Nanobody substitutions against an SH3 domain-containing protein

The binder covers a patch of short strand segments and neighbouring loops on an SH3 domain-containing protein from Ktedonobacterales. This surface mixes nonpolar side chains with polar and charged ones, and a nanobody meets it with its three binding loops, CDR1 to CDR3, and part of its framework. All structures and outcomes here come from computer models, not measurements.

Target sequence: MNRPQADPRRTCHVTKDYQASSPDPISVEAYESFAVSEKRSAWEDNPAWIWVWCTDQRGKSGWMPKNIIHMDADTKVGMTSSAYNAIELTVTVGQKLTIEHEESGWYWCYDQLGNHGWVPISHVLILS

Starting nanobody: QWQLVESGGGLVQAGGSLRLSCTASGFTISSANMGWYRQTAGNEREWVAWILGSPLKIYADSVKGRFTISRDNAKNTVYLQMNSLKPEDTAVYYCAAIRVIRREHGYELYWGQGTPVTVSS

Predicted starting complex, target first:
């Protein structure tokens, strides 16, 4: 019987510069409640990549993927089953990143210094 | 058993003020999401305000600047201070609580029995 294969992390190189938009955006722990606004954005006009403008209990705001938000339609209150941070990475062409996971058109990555953040999938090329 | 009991409703002239109270039993409000809804005859309940943890307070656009939600953890009570009242604020006001259900990755809404508020012109 085969033993489970480790999930190798993919690497990528940046193909287009990206500048992070907020230094201290929404950051929530699992099951921490947050405010859910009416503001929506479809990343790259893709209806499967819906982001929702939310505010944490510190009063910090940012975009969260609709796919991870648990909420009653009428409550204006949401939560996630895992921690979420909306921080983005500022990256430059040629930079190498490690991809941890993907959500709604973005990769959650870390750089060579161990900083984590979101980077648009369209700005990188997979190398692994 | 989670229970919510509202009080403080009544008749008030337009431009007046009222303070609604909601006392919880069976749980500690400091660890819960507490809020207010209101309902007019023939309509669904309308969201008014939430207080999430400390210090995040959110309000419906129709009440911003006029209503303030707060809580007193020692009395296990949440308040709605309603100022500059208008006839359109006439409704039954319900206290609400959100219970997070970690096992099922969901939550439930709990309601009080309501306290009626009438704003005369």

Numbering runs sequentially along each chain, without an antibody scheme. Residues belong to the binder unless assigned to the target. Each trial modifies the best design so far, initially the starting nanobody.

1. What happens with L52I+Y107N? L52 in CDR2 rests against target F34, A35 and V77, while Y107 in CDR3 touches target D72 and M79 and hydrogen-bonds to target T75 and nearby backbone. The modelled interaction gets weaker. No reliable binding arrangement emerges, so neither substitution can be singled out, though asparagine probably lacks the ring's reach.

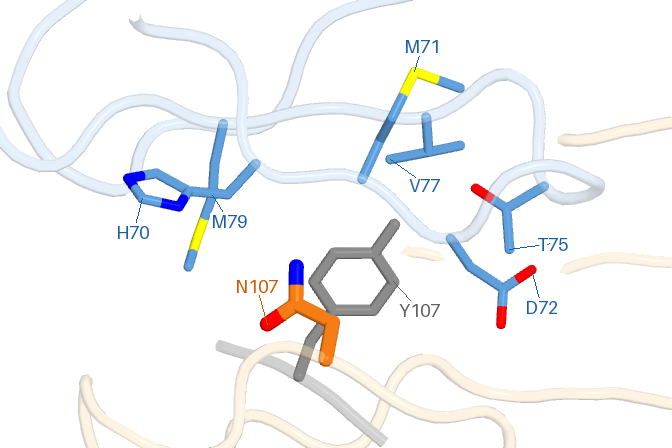
Y107N laid onto the earlier pose, with the old side chain gray, the new one orange and target residues, including D72, T75 and M79, blue. The close-ups each come from a single predicted structure, whose polar contacts are dashed; the description keeps to bonds found in a majority of the models.

2. How does L56K fare, replacing a CDR2 leucine that lies against target T55? The modelled interaction becomes much weaker, and the binder's placement is uncertain. A charged tip may be a poor substitute for leucine's nonpolar branch against this strand.

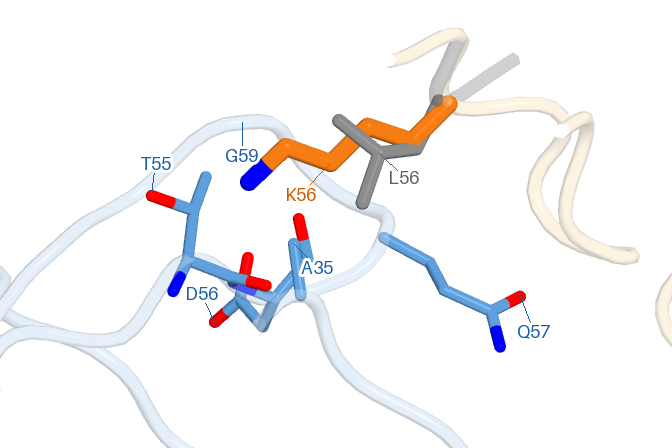
L56K laid onto the earlier pose, near target T55, D56 and Q57.

3. What about G53T+L56R, where G53 grazes target Q57 and L56 leans on target T55? The result is a far weaker modelled interaction, with no dependable structure. Charge at position 56 is again a suspect, but threonine could also restrict a loop that glycine leaves flexible.

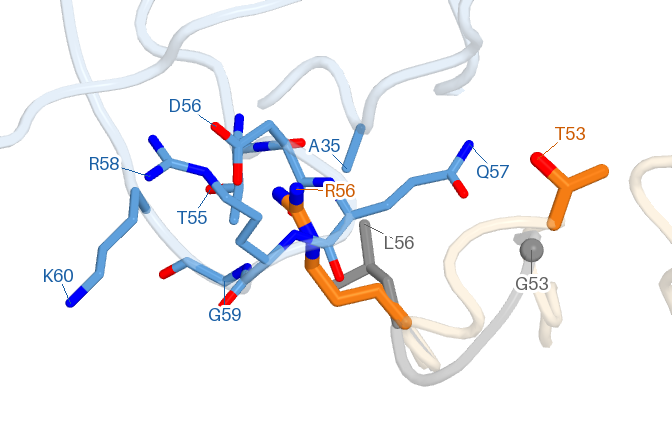
G53T+L56R laid onto the earlier pose, near target T55 and Q57.

4. What does L52Y do where leucine meets target F34, A35 and V77? It greatly weakens the modelled interaction. The new contacts are unresolved, but this lone substitution suggests that the site suits a compact nonpolar side chain better than a large ring.

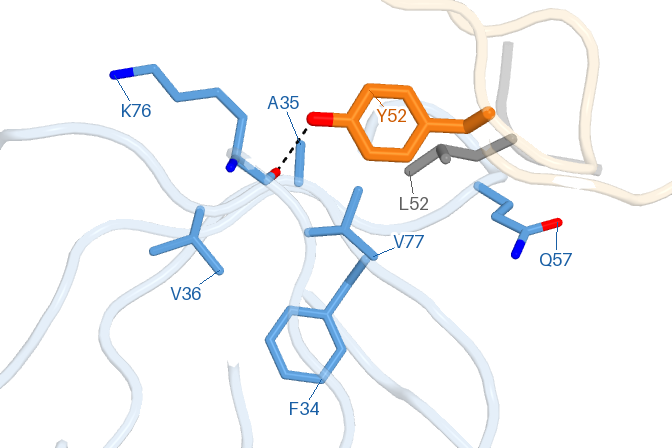
L52Y beside target F34, A35 and V77.

5. Where does I58V+I98V lead, given that I58 touches target A35 and I98 touches target V77? The modelled interaction gets much weaker, leaving no clear binding geometry. Each side chain loses just one carbon, so one or both contacts may depend on reach.

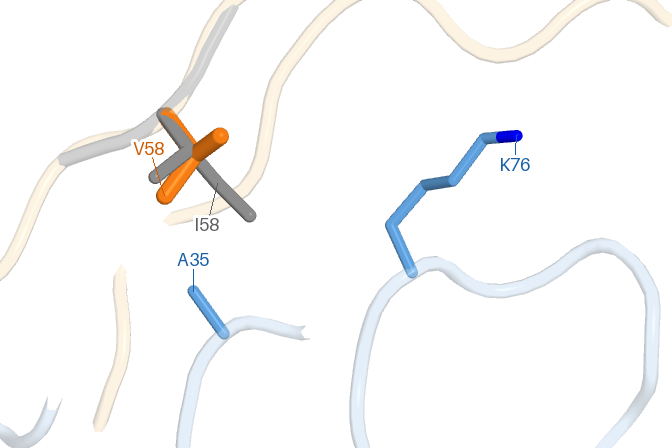
I58V laid onto the earlier pose, near target A35 and K76.

6. And I98L, which rearranges the CDR3 side chain lying against target V77? The modelled interaction gets stronger, and I98L is carried forward. Leucine keeps that contact, while H105 gains packing against target H70, and Y107 gains a hydrogen bond to target S33 but stops packing against target D72. The different branching may let CDR3 settle more comfortably.

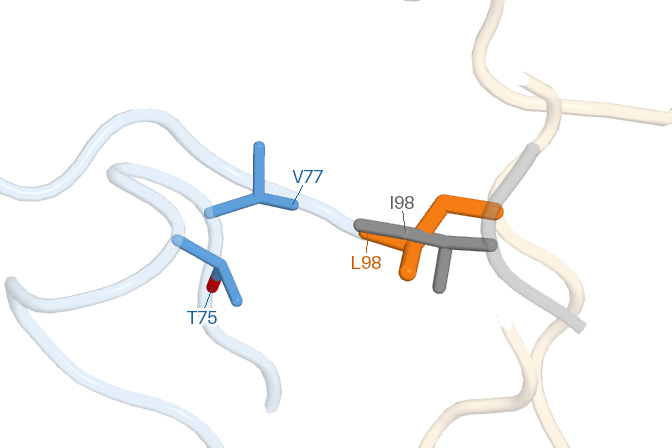
I98L beside target T75 and V77.

7. What follows from N33F+R102I, when N33 in CDR1 hydrogen-bonds to target S33 and R102 in CDR3 lies against target Y31? The modelled interaction weakens sharply, and the binder cannot be placed reliably. Phenylalanine cannot supply asparagine's hydrogen bond, a plausible cost, although R102I may contribute.

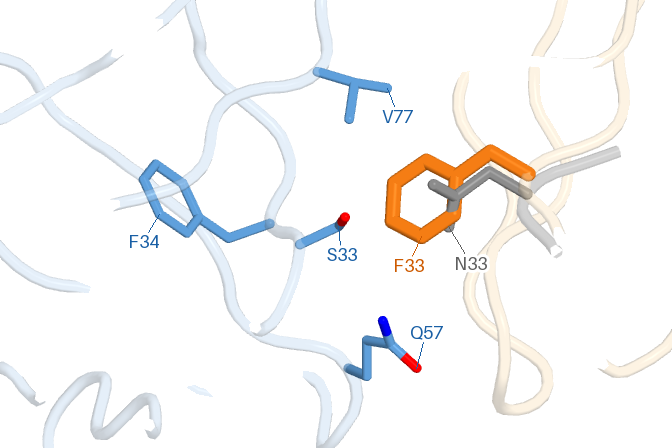
N33F near target S33, F34 and Q57.

8. How about L98Y+Y107G? L98 touches target V77, while Y107 now covers target V77, G78 and M79 and hydrogen-bonds to target S33 and the backbone of target G78. The modelled interaction is much weaker, with no trustworthy pose. Crowding at 98, a gap at 107, or both could be responsible.

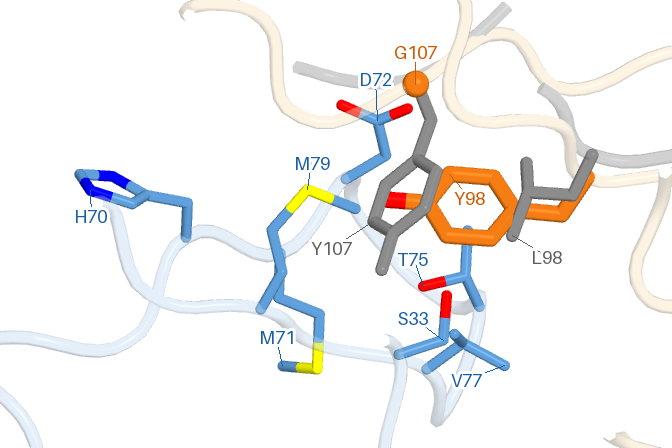
L98Y+Y107G near target S33, V77 and M79.

9. What comes of L52V+L56N, with L52 now against target F34, Q57 and V77, and L56 against target T55 and Q57? A much weaker modelled interaction results. The geometry is uncertain, but shortening one leucine and making the other polar plausibly erodes CDR2's packing.

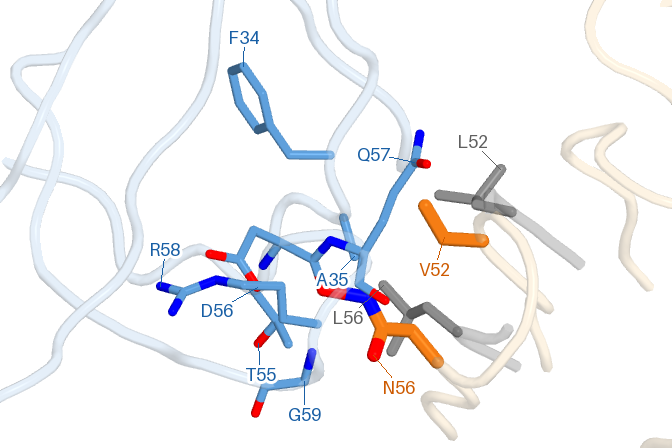
L52V+L56N near target F34, T55 and Q57.

10. Which way does G53S+Y107G go? The G53 backbone hydrogen-bonds to target Q57, and Y107 spans target V77 to M79. The modelled interaction gets far weaker. S53 keeps the backbone bond and S54 adds another, but G107 only brushes target D72, and V100 loses target Y31. Removing tyrosine's packing and hydrogen bonds seems the likelier cause, though the pair does not isolate it.

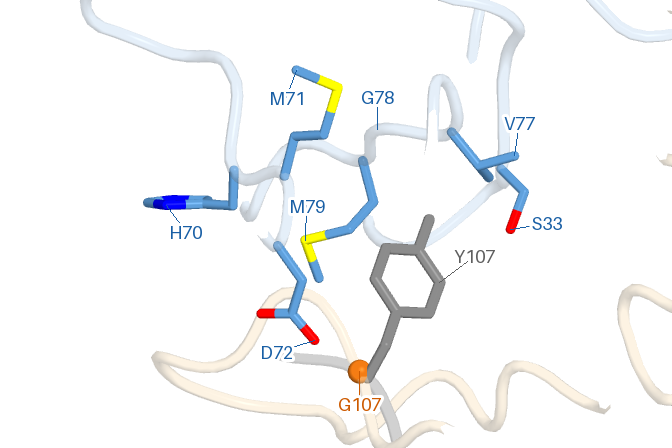
Y107G near target S33, D72 and M79.

11. What should we expect of L52K+R102W, replacing residues that touch target F34, Q57 and V77, and target Y31, respectively? The modelled interaction weakens greatly, and no convincing arrangement appears. Burying lysine's charge beside nonpolar residues could be costly, while tryptophan's share is unknown.

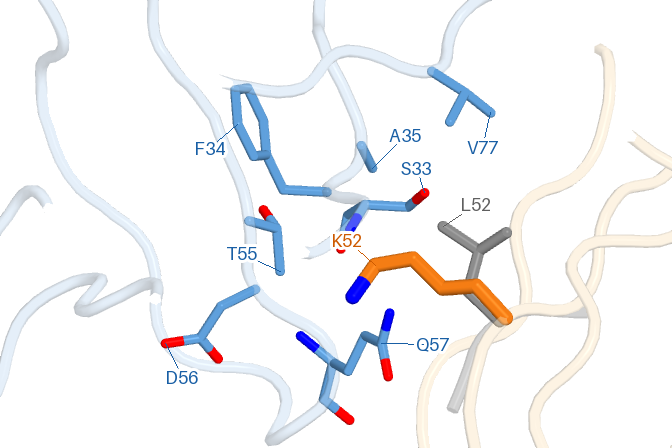
L52K laid onto the earlier pose, near target F34, Q57 and V77.

12. What if L52Y+Y107I changes two residues that both touch target V77? The modelled interaction becomes far weaker, with contacts too uncertain to describe. L52Y has a similar effect alone in trial 4, so it may suffice here.

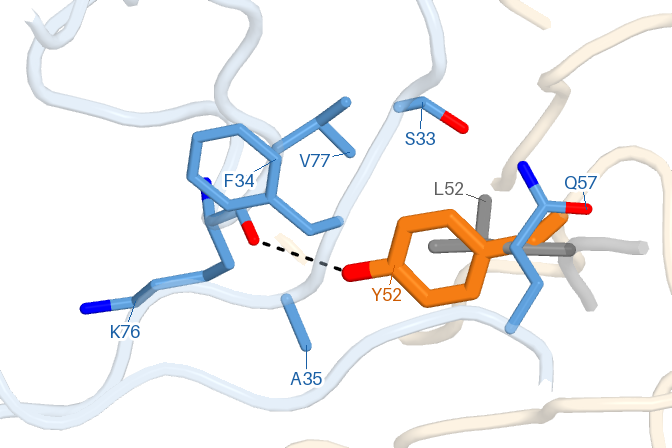
L52Y near target F34, Q57 and V77.

13. How does R102Y+Y107V play out, with R102 against target Y31 and Y107 across target V77 to M79? The modelled interaction is much weaker. Y102 still meets target Y31 and framework Y37 gains a hydrogen bond to the backbone of target D74, but V107 only skims target D72 and M79. Valine is probably too short to fill tyrosine's place.

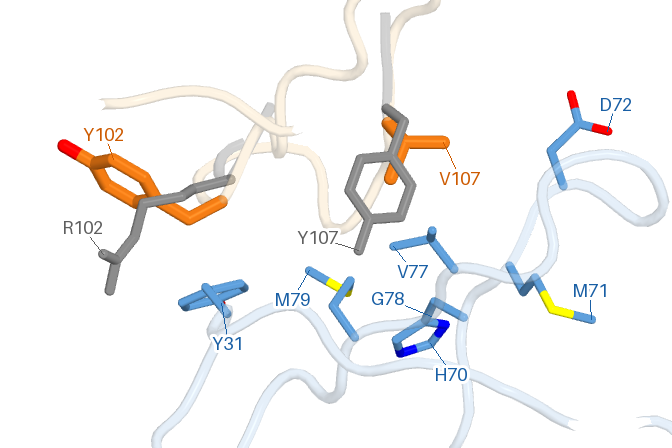
R102Y+Y107V near target Y31, D72 and M79.

14. What about V100S+R102S, when both original residues touch target Y31 and V100 also meets target M79? The modelled interaction gets far weaker. Neither serine holds a lasting contact, and H105 loses target Y31 and H70. Gains at Y37 and W50 apparently cannot offset this loosening of CDR3.

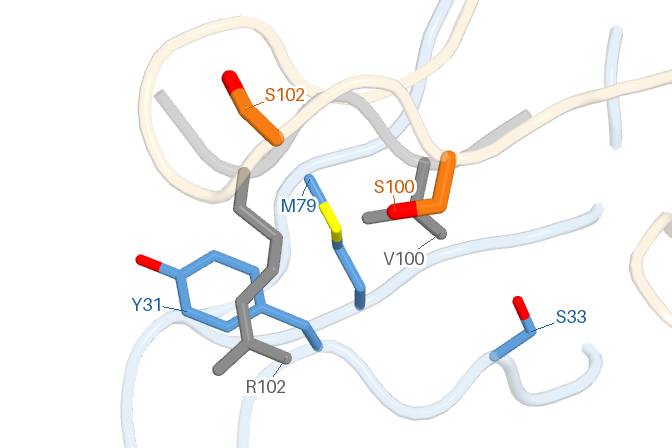
V100S+R102S near target Y31, S33 and M79.

15. What does H105V+L109K bring? H105 hydrogen-bonds to target Y31 and touches target Y31 and H70, whereas L109 has no consistent partner. The modelled interaction strengthens, and both substitutions are kept. V105 nestles among target Y31, H70, M79 and S81, and K109 grazes target D72 and T75, although V100 loses target Y31. Broader packing, positive charge near an acidic loop, or both may outweigh the lost hydrogen bond.

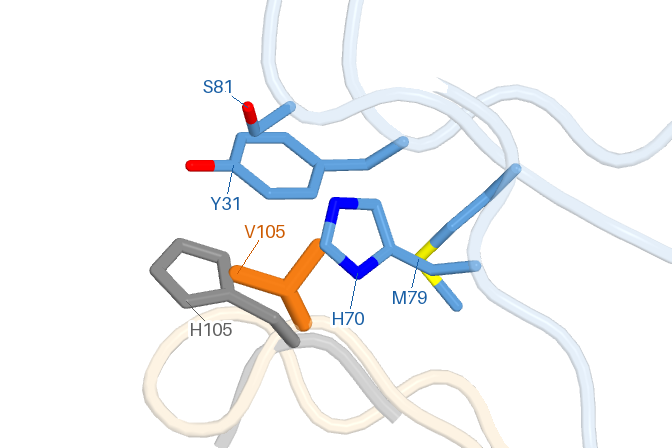
H105V among target Y31, H70, M79 and S81.

16. What is the effect of P55T+G106S, where P55 only brushes target Q57 and G106 only brushes target M79? The modelled interaction gets stronger, making this the best design so far. Binder T55 hydrogen-bonds to the backbone of target Q57, S106 remains in light contact, and W50 gains packing against target T75. Threonine's hydroxyl, which proline lacks, offers a plausible explanation, but neither substitution is tested alone.

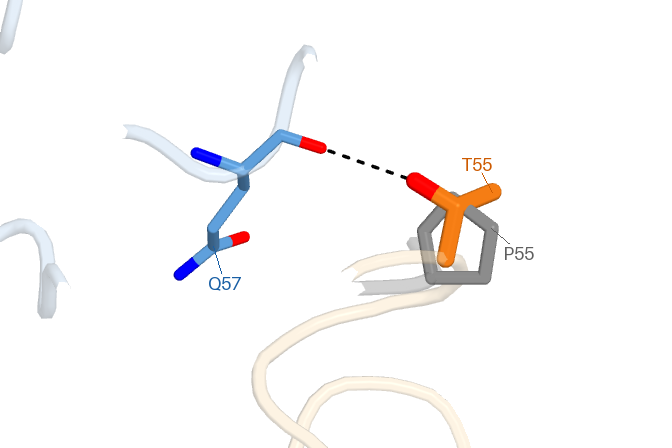
P55T beside target Q57.

17. Where does R102D+Y107L take us, with R102 on target Y31 and Y107 both packing and hydrogen-bonding around target G78? The modelled interaction gets weaker. D102 retains target Y31, and L107 lies against target M71, D72, G78 and M79. Nearby contacts shift, with W50 and L98 losing target T75. Leucine's inability to replace tyrosine's hydrogen bonds may matter, as may the reversed charge at 102.

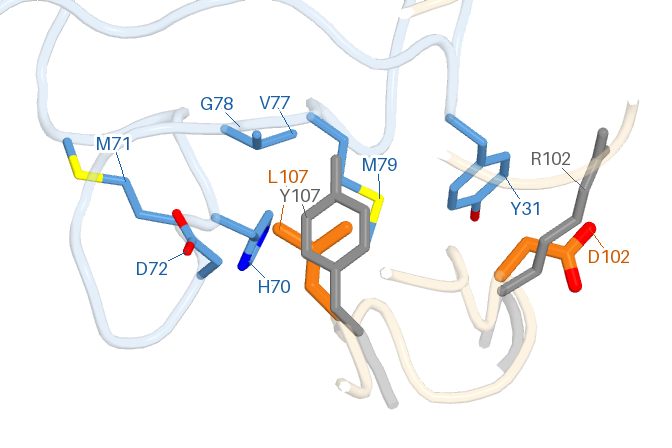
R102D+Y107L near target Y31, M71, D72 and M79.

The best design overall comes from trial 16 and carries P55T+I98L+H105V+G106S+L109K. Its modelled interaction is much stronger than the starting nanobody's, and its interface is predicted with confidence.

Final sequence: QWQLVESGGGLVQAGGSLRLSCTASGFTISSANMGWYRQTAGNEREWVAWILGSTLKIYADSVKGRFTISRDNAKNTVYLQMNSLKPEDTAVYYCAALRVIRREVSYEKYWGQGTPVTVSS

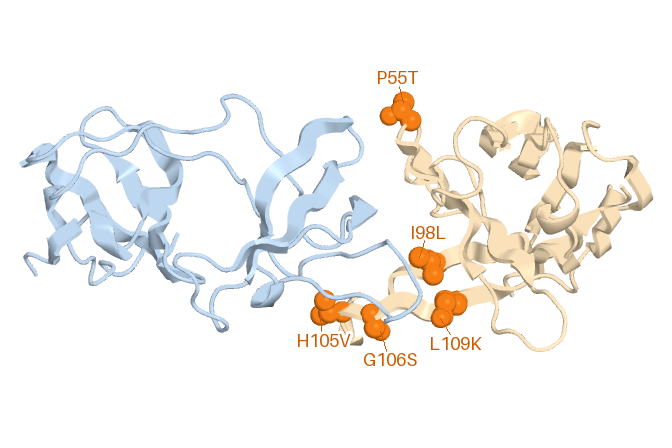
The whole final complex, with the target pale blue, the binder pale orange and side chains that differ from the start as orange spheres.

So what does this target want from a binder? The predictions favor aliphatic side chains of well-matched size: L52 against target F34, A35 and V77, L56 against target T55 and Q57, I58 against target A35, and L98 against target T75 and V77. V100 and V105 cover target M79, and V105 joins R102 at target Y31, a contact that tyrosine and aspartate at 102 can also make. W47 and W50 add aromatic packing along target T75 to V77.

Around this packing, the favored design places Y107, which combines a broad ring with hydrogen bonds to target S33 and G78. N33 also bonds to target S33, binder T55 and Y37 bond to target backbone, and K109 forms a salt bridge with target D74 in the final model. The predictions argue most directly against tyrosine at 52 and lysine at 56. From paired substitutions, and so less certainly, they also discourage replacing Y107, losing the polar group at 33, and shortening the aliphatic contacts or making them polar.